# Fitting a minibinder to a polar site on a MarR regulator

A surface rich in hydroxyls, amides and charges is hard to bind. Water already satisfies these groups, so a binder that covers them must offer replacement partners while finding enough exposed carbon to pack against. That is the problem this MarR-family transcriptional regulator, from an unclassified Bradyrhizobium, poses for a 63-residue minibinder.

Target sequence: MAGRNKRKAGASWPLEERPGYLIRRLHQIHVALFQEKCAAFEITPLQYSLLTALAKRGTADQTALAQDIALDRTTTTGALKRLQARGFIDRSVGPRDRRSRTCRLTRSGAALLRKIERPARAAHLATVADLTTADQKHFIAMMRAIVEAQGQRRGATRPPA

Starting binder: MSKRLREAMEEFVELIFENGEEFDEGELRNSAYYSMEDTMLTPEEIAEGFEYVAFLMEERRRR

Co-folded model of the target and the binder:
Amino acid sequence: MAGRNKRKAGASWPLEERPGYLIRRLHQIHVALFQEKCAAFEITPLQYSLLTALAKRGTADQTALAQDIALDRTTTTGALKRLQARGFIDRSVGPRDRRSRTCRLTRSGAALLRKIERPARAAHLATVADLTTADQKHFIAMMRAIVEAQGQRRGATRPPA
Amino acid sequence: MSKRLREAMEEFVELIFENGEEFDEGELRNSAYYSMEDTMLTPEEIAEGFEYVAFLMEERRRR
């Protein structure tokens, strides 16, 4: 009697059907679309997320921002330093902890965020645009469900150092 | 190796130690990837970057 999968493991579970492969490809697609639509601004998706988070909070330390964007503190600090170097945010020593940095948008950062809003939104919409509107909603809901379920089991994406 | 890549990865490694990060291998690789992506490096530069990060981490551990 032949086994349930008569082919080798690679053939019975093709790479291109695996969630890990698909997630990596979707990330690459989104980054490319963001770079295409936001080229004039020379801002990455991560930097856009940081500017958006700061606009919402007013001020925030780097630990809070890292949690907002779901990345580690080292990656987040590097991106914040690059935004600061371009004059889009200010970073200063925190009031209670000299190792901590308090961040806020500059006037130039706020102006950039207003200008990039429509192209950035277009990049996000373009990422899923090949799906019908109903399927876009469903896909987003399924992704959110997975993210929220894992966040409940594991807590924050990474603890502060 | 480009100056941009070298400077980006040197800063990255310095921040790891300044922040007291205790990354396992997978976490280090993931963090390095997003750090390099944030500097708009090409795929070829990212691959080279992993080798350089490994070198810098080993160098810092010997201090």

All structures and binding effects here are computed, not measured, and may be mistaken.

The binder's first helix lies along target T74, T77 and R82, and the following loop passes target D72. Its second helix reaches target H27, L71 and T75, and sets D38 among target T44, L46, Q47, A79 and R82. Mutations are always in the binder, and each candidate is built on the running best and compared with it.

## The second helix near target H27

The first candidate combines E11→A, I16→A and E37→K, and predicted binding is much weaker. In the starting design, E11 forms a salt bridge with target R82, I16 rests on target T74, and E37 hydrogen-bonds to target H27. The mutations remove two carboxylates and trim a hydrophobic side chain. No reliable complex emerges to show which loss matters.

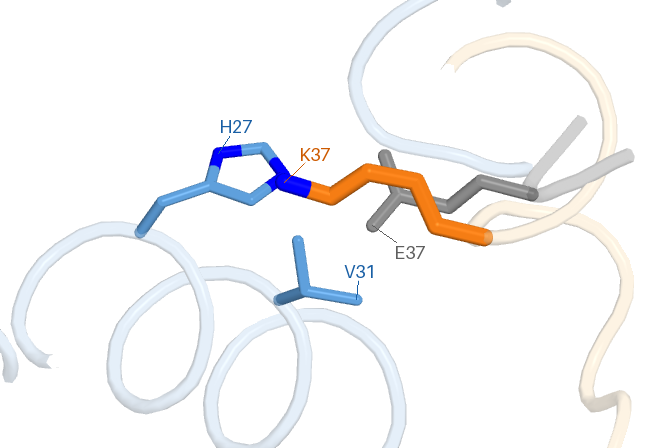
E37→K beside target H27 and V31, overlaid on the earlier pose, with the old side chain gray, the new one orange and target residues blue. Throughout, dashed lines are the polar contacts of just the one model drawn; some don't hold up in repeat predictions, and the text doesn't count them.

Pairing Y33→R with E37→K is also predicted to be severely damaging. Y33 only grazes target H27 beforehand, and the new placement is uncertain. Both candidates with K37 fare badly, so positive charge may be unwelcome near this histidine, although lysine is never tested alone.

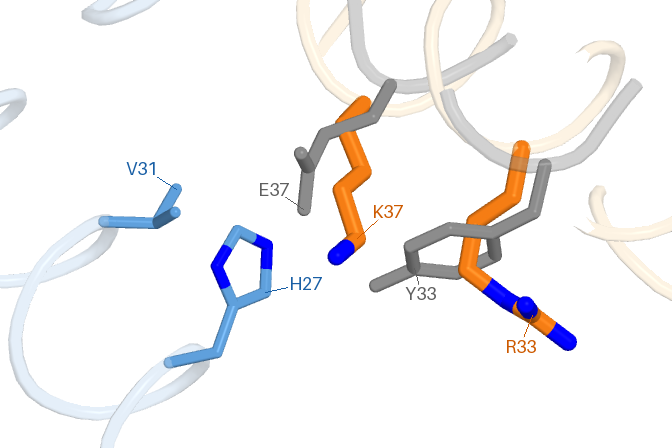
E37→K and Y33→R with target H27 and V31, overlaid on the earlier pose.

S35→T with E37→I is expected to enhance affinity. Both positions give up hydrogen bonds, to target T75 and H27 respectively. T35 now brushes target T75 and R82, and I37 lightly meets target V31 and T44. Meanwhile, binder Y33 picks up a hydrogen bond to target H27, perhaps making the glutamate dispensable. Both mutations enter the running best.

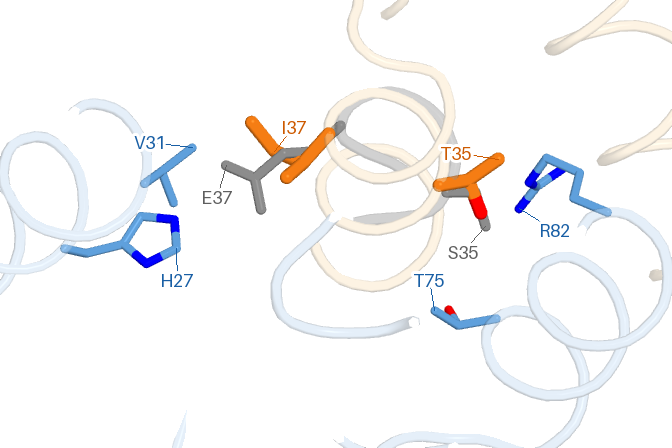
E37→I and S35→T with target H27, V31, T75 and R82.

## Around target D72 and R158

The combination of N19→T, F23→N and E27→N scores far below the running best. Before the change, N19 skims target R73, T74 and T77, F23 lies against target D72, and E27 pairs with target R158. The candidate has no dependable pose. Losing the ring or the salt bridge could each contribute.

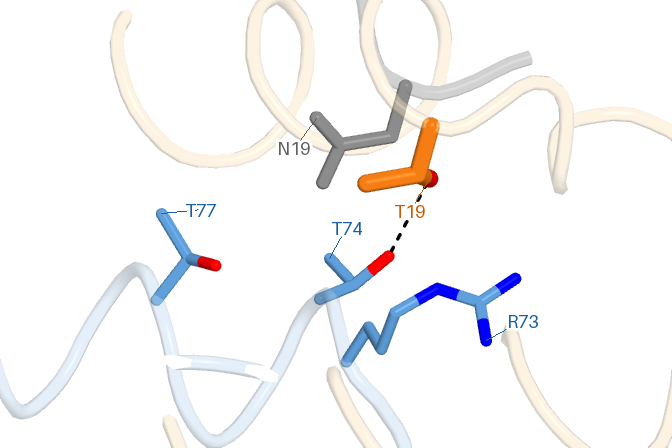
N19→T with target R73, T74 and T77.

With I16→Y, E27→Q and S31→A, predicted binding is again far weaker, and the binder cannot be placed with confidence. I16 has only a glancing contact with target T74 to lose. However, glutamine lacks the charge that E27 offers target R158, and alanine lacks the hydroxyl that S31 offers target D72 and T75. These effects cannot be separated here.

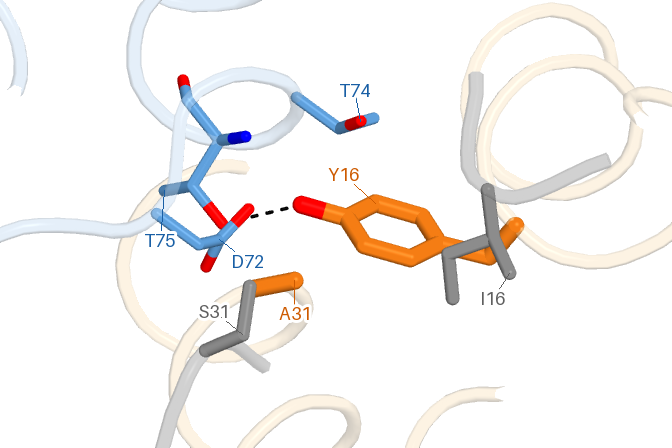
S31→A and I16→Y with target D72, T74 and T75.

E27→Y together with I37→S is expected to reduce affinity sharply, and gives no trustworthy pose. The pair removes the salt bridge to target R158 and puts a small polar residue near target V31. Every E27 replacement so far accompanies a large drop, which suggests that the acid helps in this design, but each comes with other mutations.

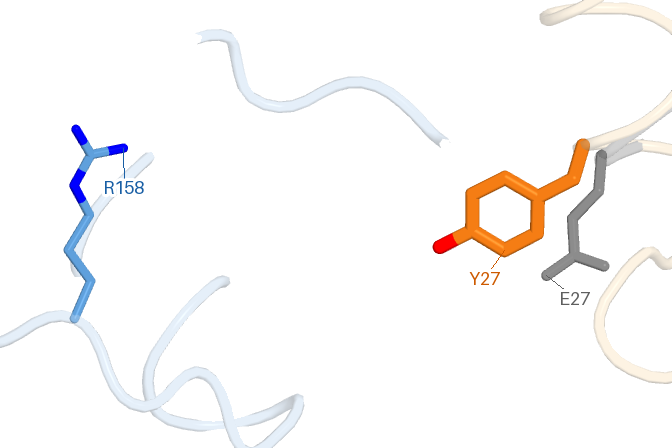
E27→Y with target R158.

The set I16→Y, F23→L and T39→V is predicted to be advantageous. Each new residue keeps its predecessor's partner: Y16 grazes target T74, L23 sits on target D72, and V39 lies against target R82. Binder S31 loses a hydrogen bond to target T75, but binder E21 now packs against target D72 and R73 and hydrogen-bonds to the latter's backbone. The smaller leucine may let the loop settle closer. All three mutations carry forward, showing that Y16, also present in an earlier weak candidate, can be accommodated.

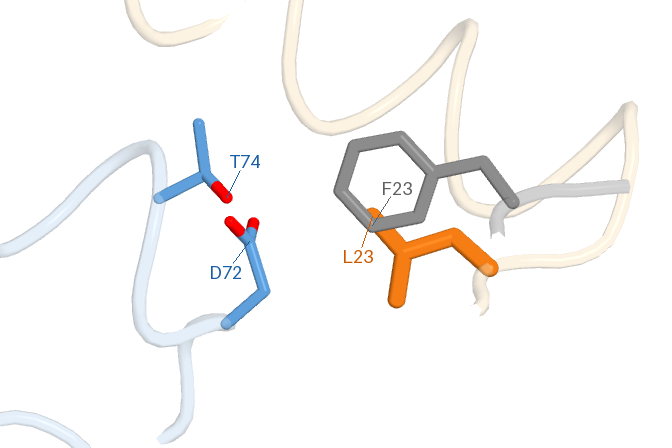
F23→L with target D72 and T74.

## The site between target Q47 and R82

For Y16→R plus D38→L, the predicted effect is heavily damaging. Y16 contributes little direct contact, whereas D38 hydrogen-bonds to target T44 and Q47, forms a salt bridge with target R82, and packs against target L46 and A79. Leucine is similar in shape but can satisfy none of the polar partners. That is a plausible cause, though no credible pose is available and R16 may share the blame.

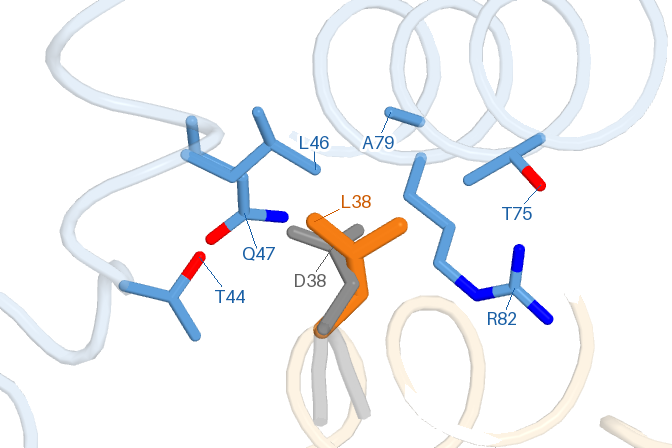
D38→L with target T44, L46, Q47, T75, A79 and R82.

The conservative trio E21→D, Y34→M and D38→E scores far below the running best. E38 keeps the salt bridge to target R82 and a hydrogen bond to target Q47, but loses the bond to target T44. D21 gains a salt bridge with target R73 while giving up its packing and its bond to that residue's backbone. M34 still covers target L71 but leaves target H27, which also loses its hydrogen bond to binder Y33. Charge is unchanged throughout, so side-chain reach and shape appear to matter.

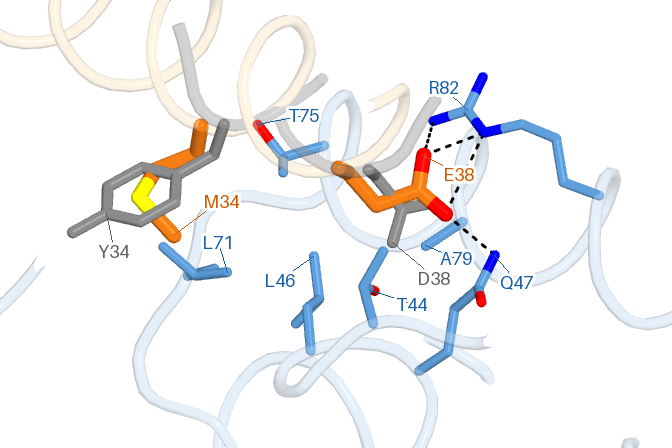
D38→E and Y34→M with target T44, L46, Q47, L71, T75, A79 and R82.

## The first helix and loop over target T74

Predicted binding is weaker with L15→I and Y16→A. I15 retains leucine's contacts with target T77 and K81 and adds target T74, which A16 only skims. Binder E21 and L23 both stop packing on target D72. The bulk at position 16 may therefore support the neighboring loop.

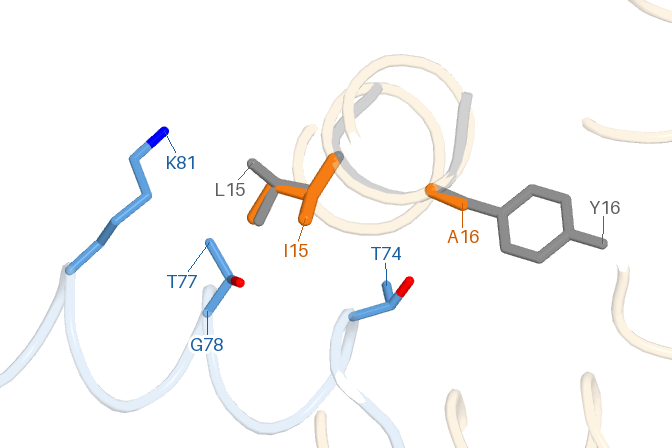
L15→I and Y16→A with target T74, T77, G78 and K81.

E21→F combined with Y34→F is expected to reduce affinity. E21 hydrogen-bonds to target T74 and to the backbone of target R73 and T74, while F21 makes no lasting contact. F34 keeps target L71 but loses target H27. Binder S31 regains its bond to target T75, apparently too little compensation. Although E21 sits close to the like charge of target D72, its hydrogen bonds may outweigh that repulsion.

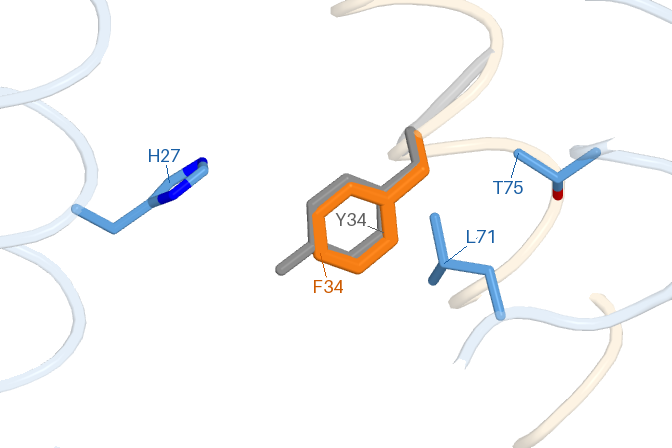
Y34→F with target H27, L71 and T75.

L15→I returns alongside R62→A, and this candidate scores above the running best. I15 exchanges target K81 for target T74 while staying on target T77. Binder Y16 now packs properly on target T74, and binder N19 hydrogen-bonds to target T77. Position 62, in the third helix, has no stable target contact in either form. The contrast with the earlier I15 candidate points toward Y16→A as the liability there, though an indirect benefit from A62 remains possible. Both mutations are kept.

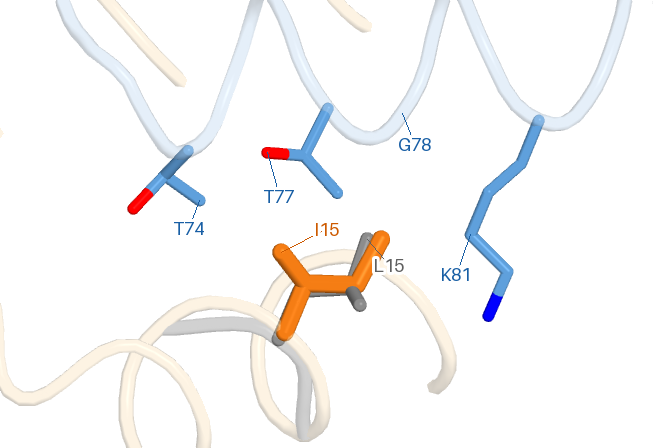
L15→I with target T74, T77, G78 and K81.

Y16→L with E21→Y is predicted to be damaging. L16 makes only slight contact with target T74. Y21 packs on target R73 and T74 and hydrogen-bonds to target T77, but lacks glutamate's bonds to the target backbone. Binder N19 loses target T77, and binder L23 loses target D72. The ring's new contacts do not seem to cover these losses.

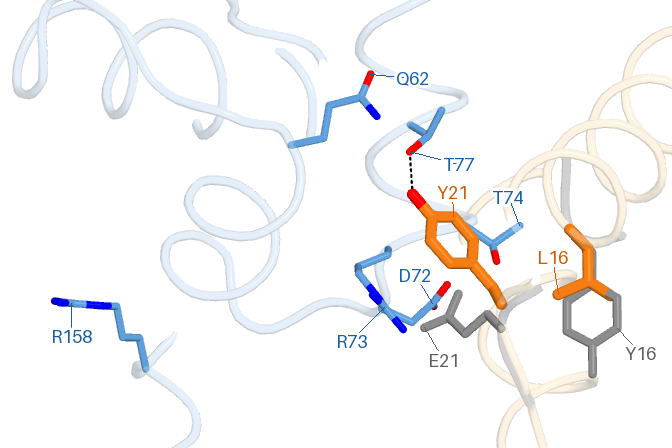
E21→Y and Y16→L with target Q62, D72, R73, T74, T77 and R158.

A candidate carrying I15→A, E27→G and I37→M scores below the running best. A15 leaves target T77 and scarcely reaches target T74, and binder E11 and N19 lose their bonds to target R82 and T77. These losses probably outweigh the closer packing of M37 on target V31. E27 no longer has a steady target partner in the running best, so any cost of glycine may come from loosening the helix.

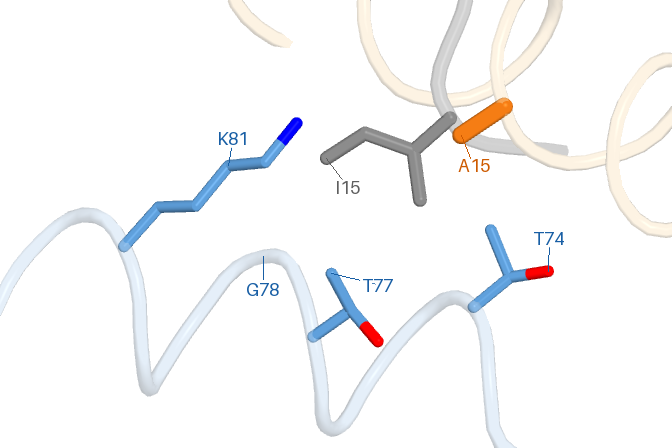
I15→A with target T74, T77, G78 and K81.

## Target Q47, R82 and the threonine patch

N19→K, E21→Q and D38→S together are expected to reduce affinity greatly. S38 retains just a hydrogen bond to target R82, losing the salt bridge, the packing and the bonds to target T44 and Q47. Q21 holds target T74 but releases target R73, while K19 rests on target T77 without asparagine's hydrogen bond. Binder Y16 also loses its packing on target T74. Position 38 gives up the most, making it the leading suspect.

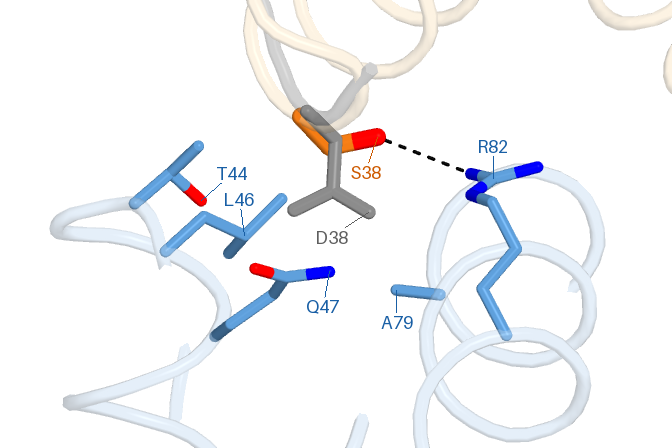
D38→S with target T44, L46, Q47, A79 and R82.

Predicted binding is far weaker for I15→N, E18→L and D38→A, and no convincing complex forms. E18 only brushes target R99 beforehand. The likelier costs are a polar amide where I15 covers target T74 and T77, and the removal of the D38 carboxylate. Leucine, glutamate, serine and alanine at position 38 all accompany large drops, albeit always with other mutations.

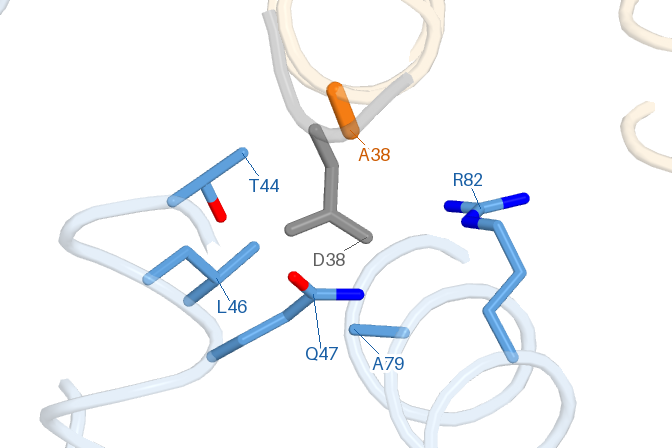
D38→A with target T44, L46, Q47, A79 and R82.

The pair Y16→V and E58→A scores below the running best. V16 just grazes target T74, while position 58 has no persistent target contact before or after. Binder E18 gains a salt bridge with target K81, but binder N19 and E21 lose hydrogen bonds to target T77 and the backbone of target R73. As with alanine and leucine, replacing Y16 coincides with looser contacts nearby.

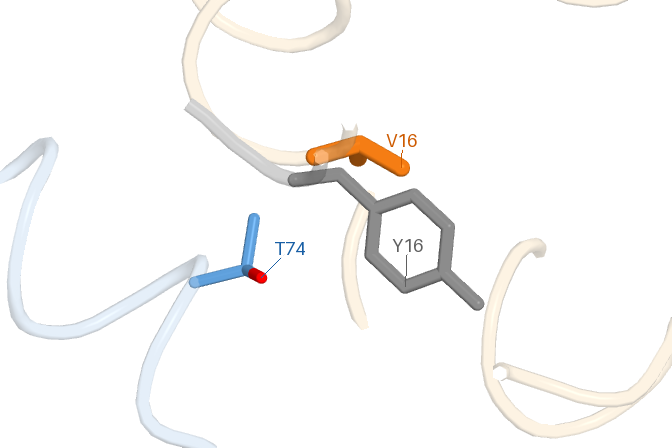
Y16→V with target T74.

## The second helix along target T75

S31→A, I37→L and L41→G are jointly predicted to be advantageous. A31 gives up serine's hydrogen bond to target D72 but keeps the backbone bond to target T75. L37 lightly touches target H27 and T44, where isoleucine grazes target V31 and T44. Position 41 makes no steady contact either way, and binder M40 loses its packing on target I43. The contacts do not explain the gain, although alanine and leucine both favor helices more than the residues they replace. All three mutations are retained.

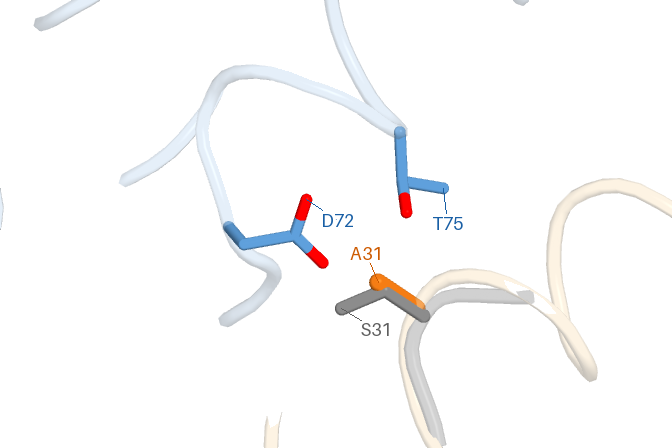
S31→A with target D72 and T75.

## What this target wants

That candidate is the best overall, with a confidently modelled interface and predicted binding much stronger than at the start. It carries L15→I, I16→Y, F23→L, S31→A, S35→T, E37→L, T39→V, L41→G and R62→A.

Final binder: MSKRLREAMEEFVEIYFENGEELDEGELRNAAYYTMLDVMGTPEEIAEGFEYVAFLMEERRAR

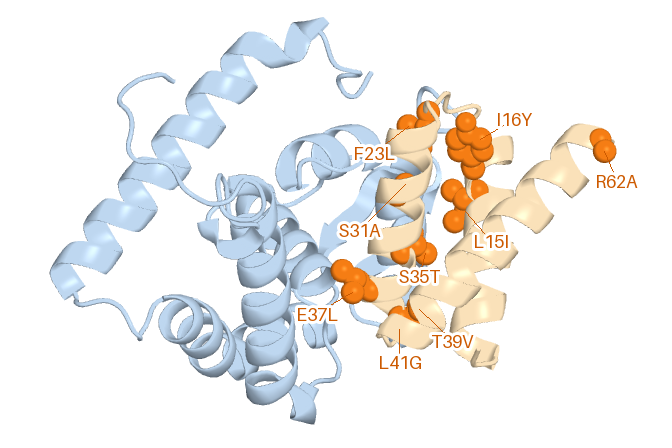
The final complex, with the target pale blue, the binder pale orange and side chains that differ from the start as orange spheres.

Because mutations arrive in groups, the preferences at single positions are inferences. The predictions most clearly favor aspartate at binder position 38, where a short acid reaches target T44, Q47 and R82 together. They also favor glutamate at 21, bonding to target T74 and the adjacent backbone. Binder E11 supplies another acid for target K81 and R82.

Around these polar anchors, the predictions favor nonpolar and aromatic packing. Binder F12, I15 and Y16 cover the threonine patch at target T74 and T77, L23 rests on target D72, and V39 and M40 lie against target R82 and E42, respectively. Tyrosines at 33 and 34 engage target H27, with Y34 also covering target L71. Branched hydrophobic residues suit position 37, and alanine suffices at 31, where the backbone bonds to target T75.

The predictions argue against positive charge near target H27, small or polar residues at binder positions 15 and 37, and replacing Y16 or Y34. They also counsel caution with E27. Above all, they disfavor changing the length or charge of binder E21 and D38, even when the substitution looks conservative.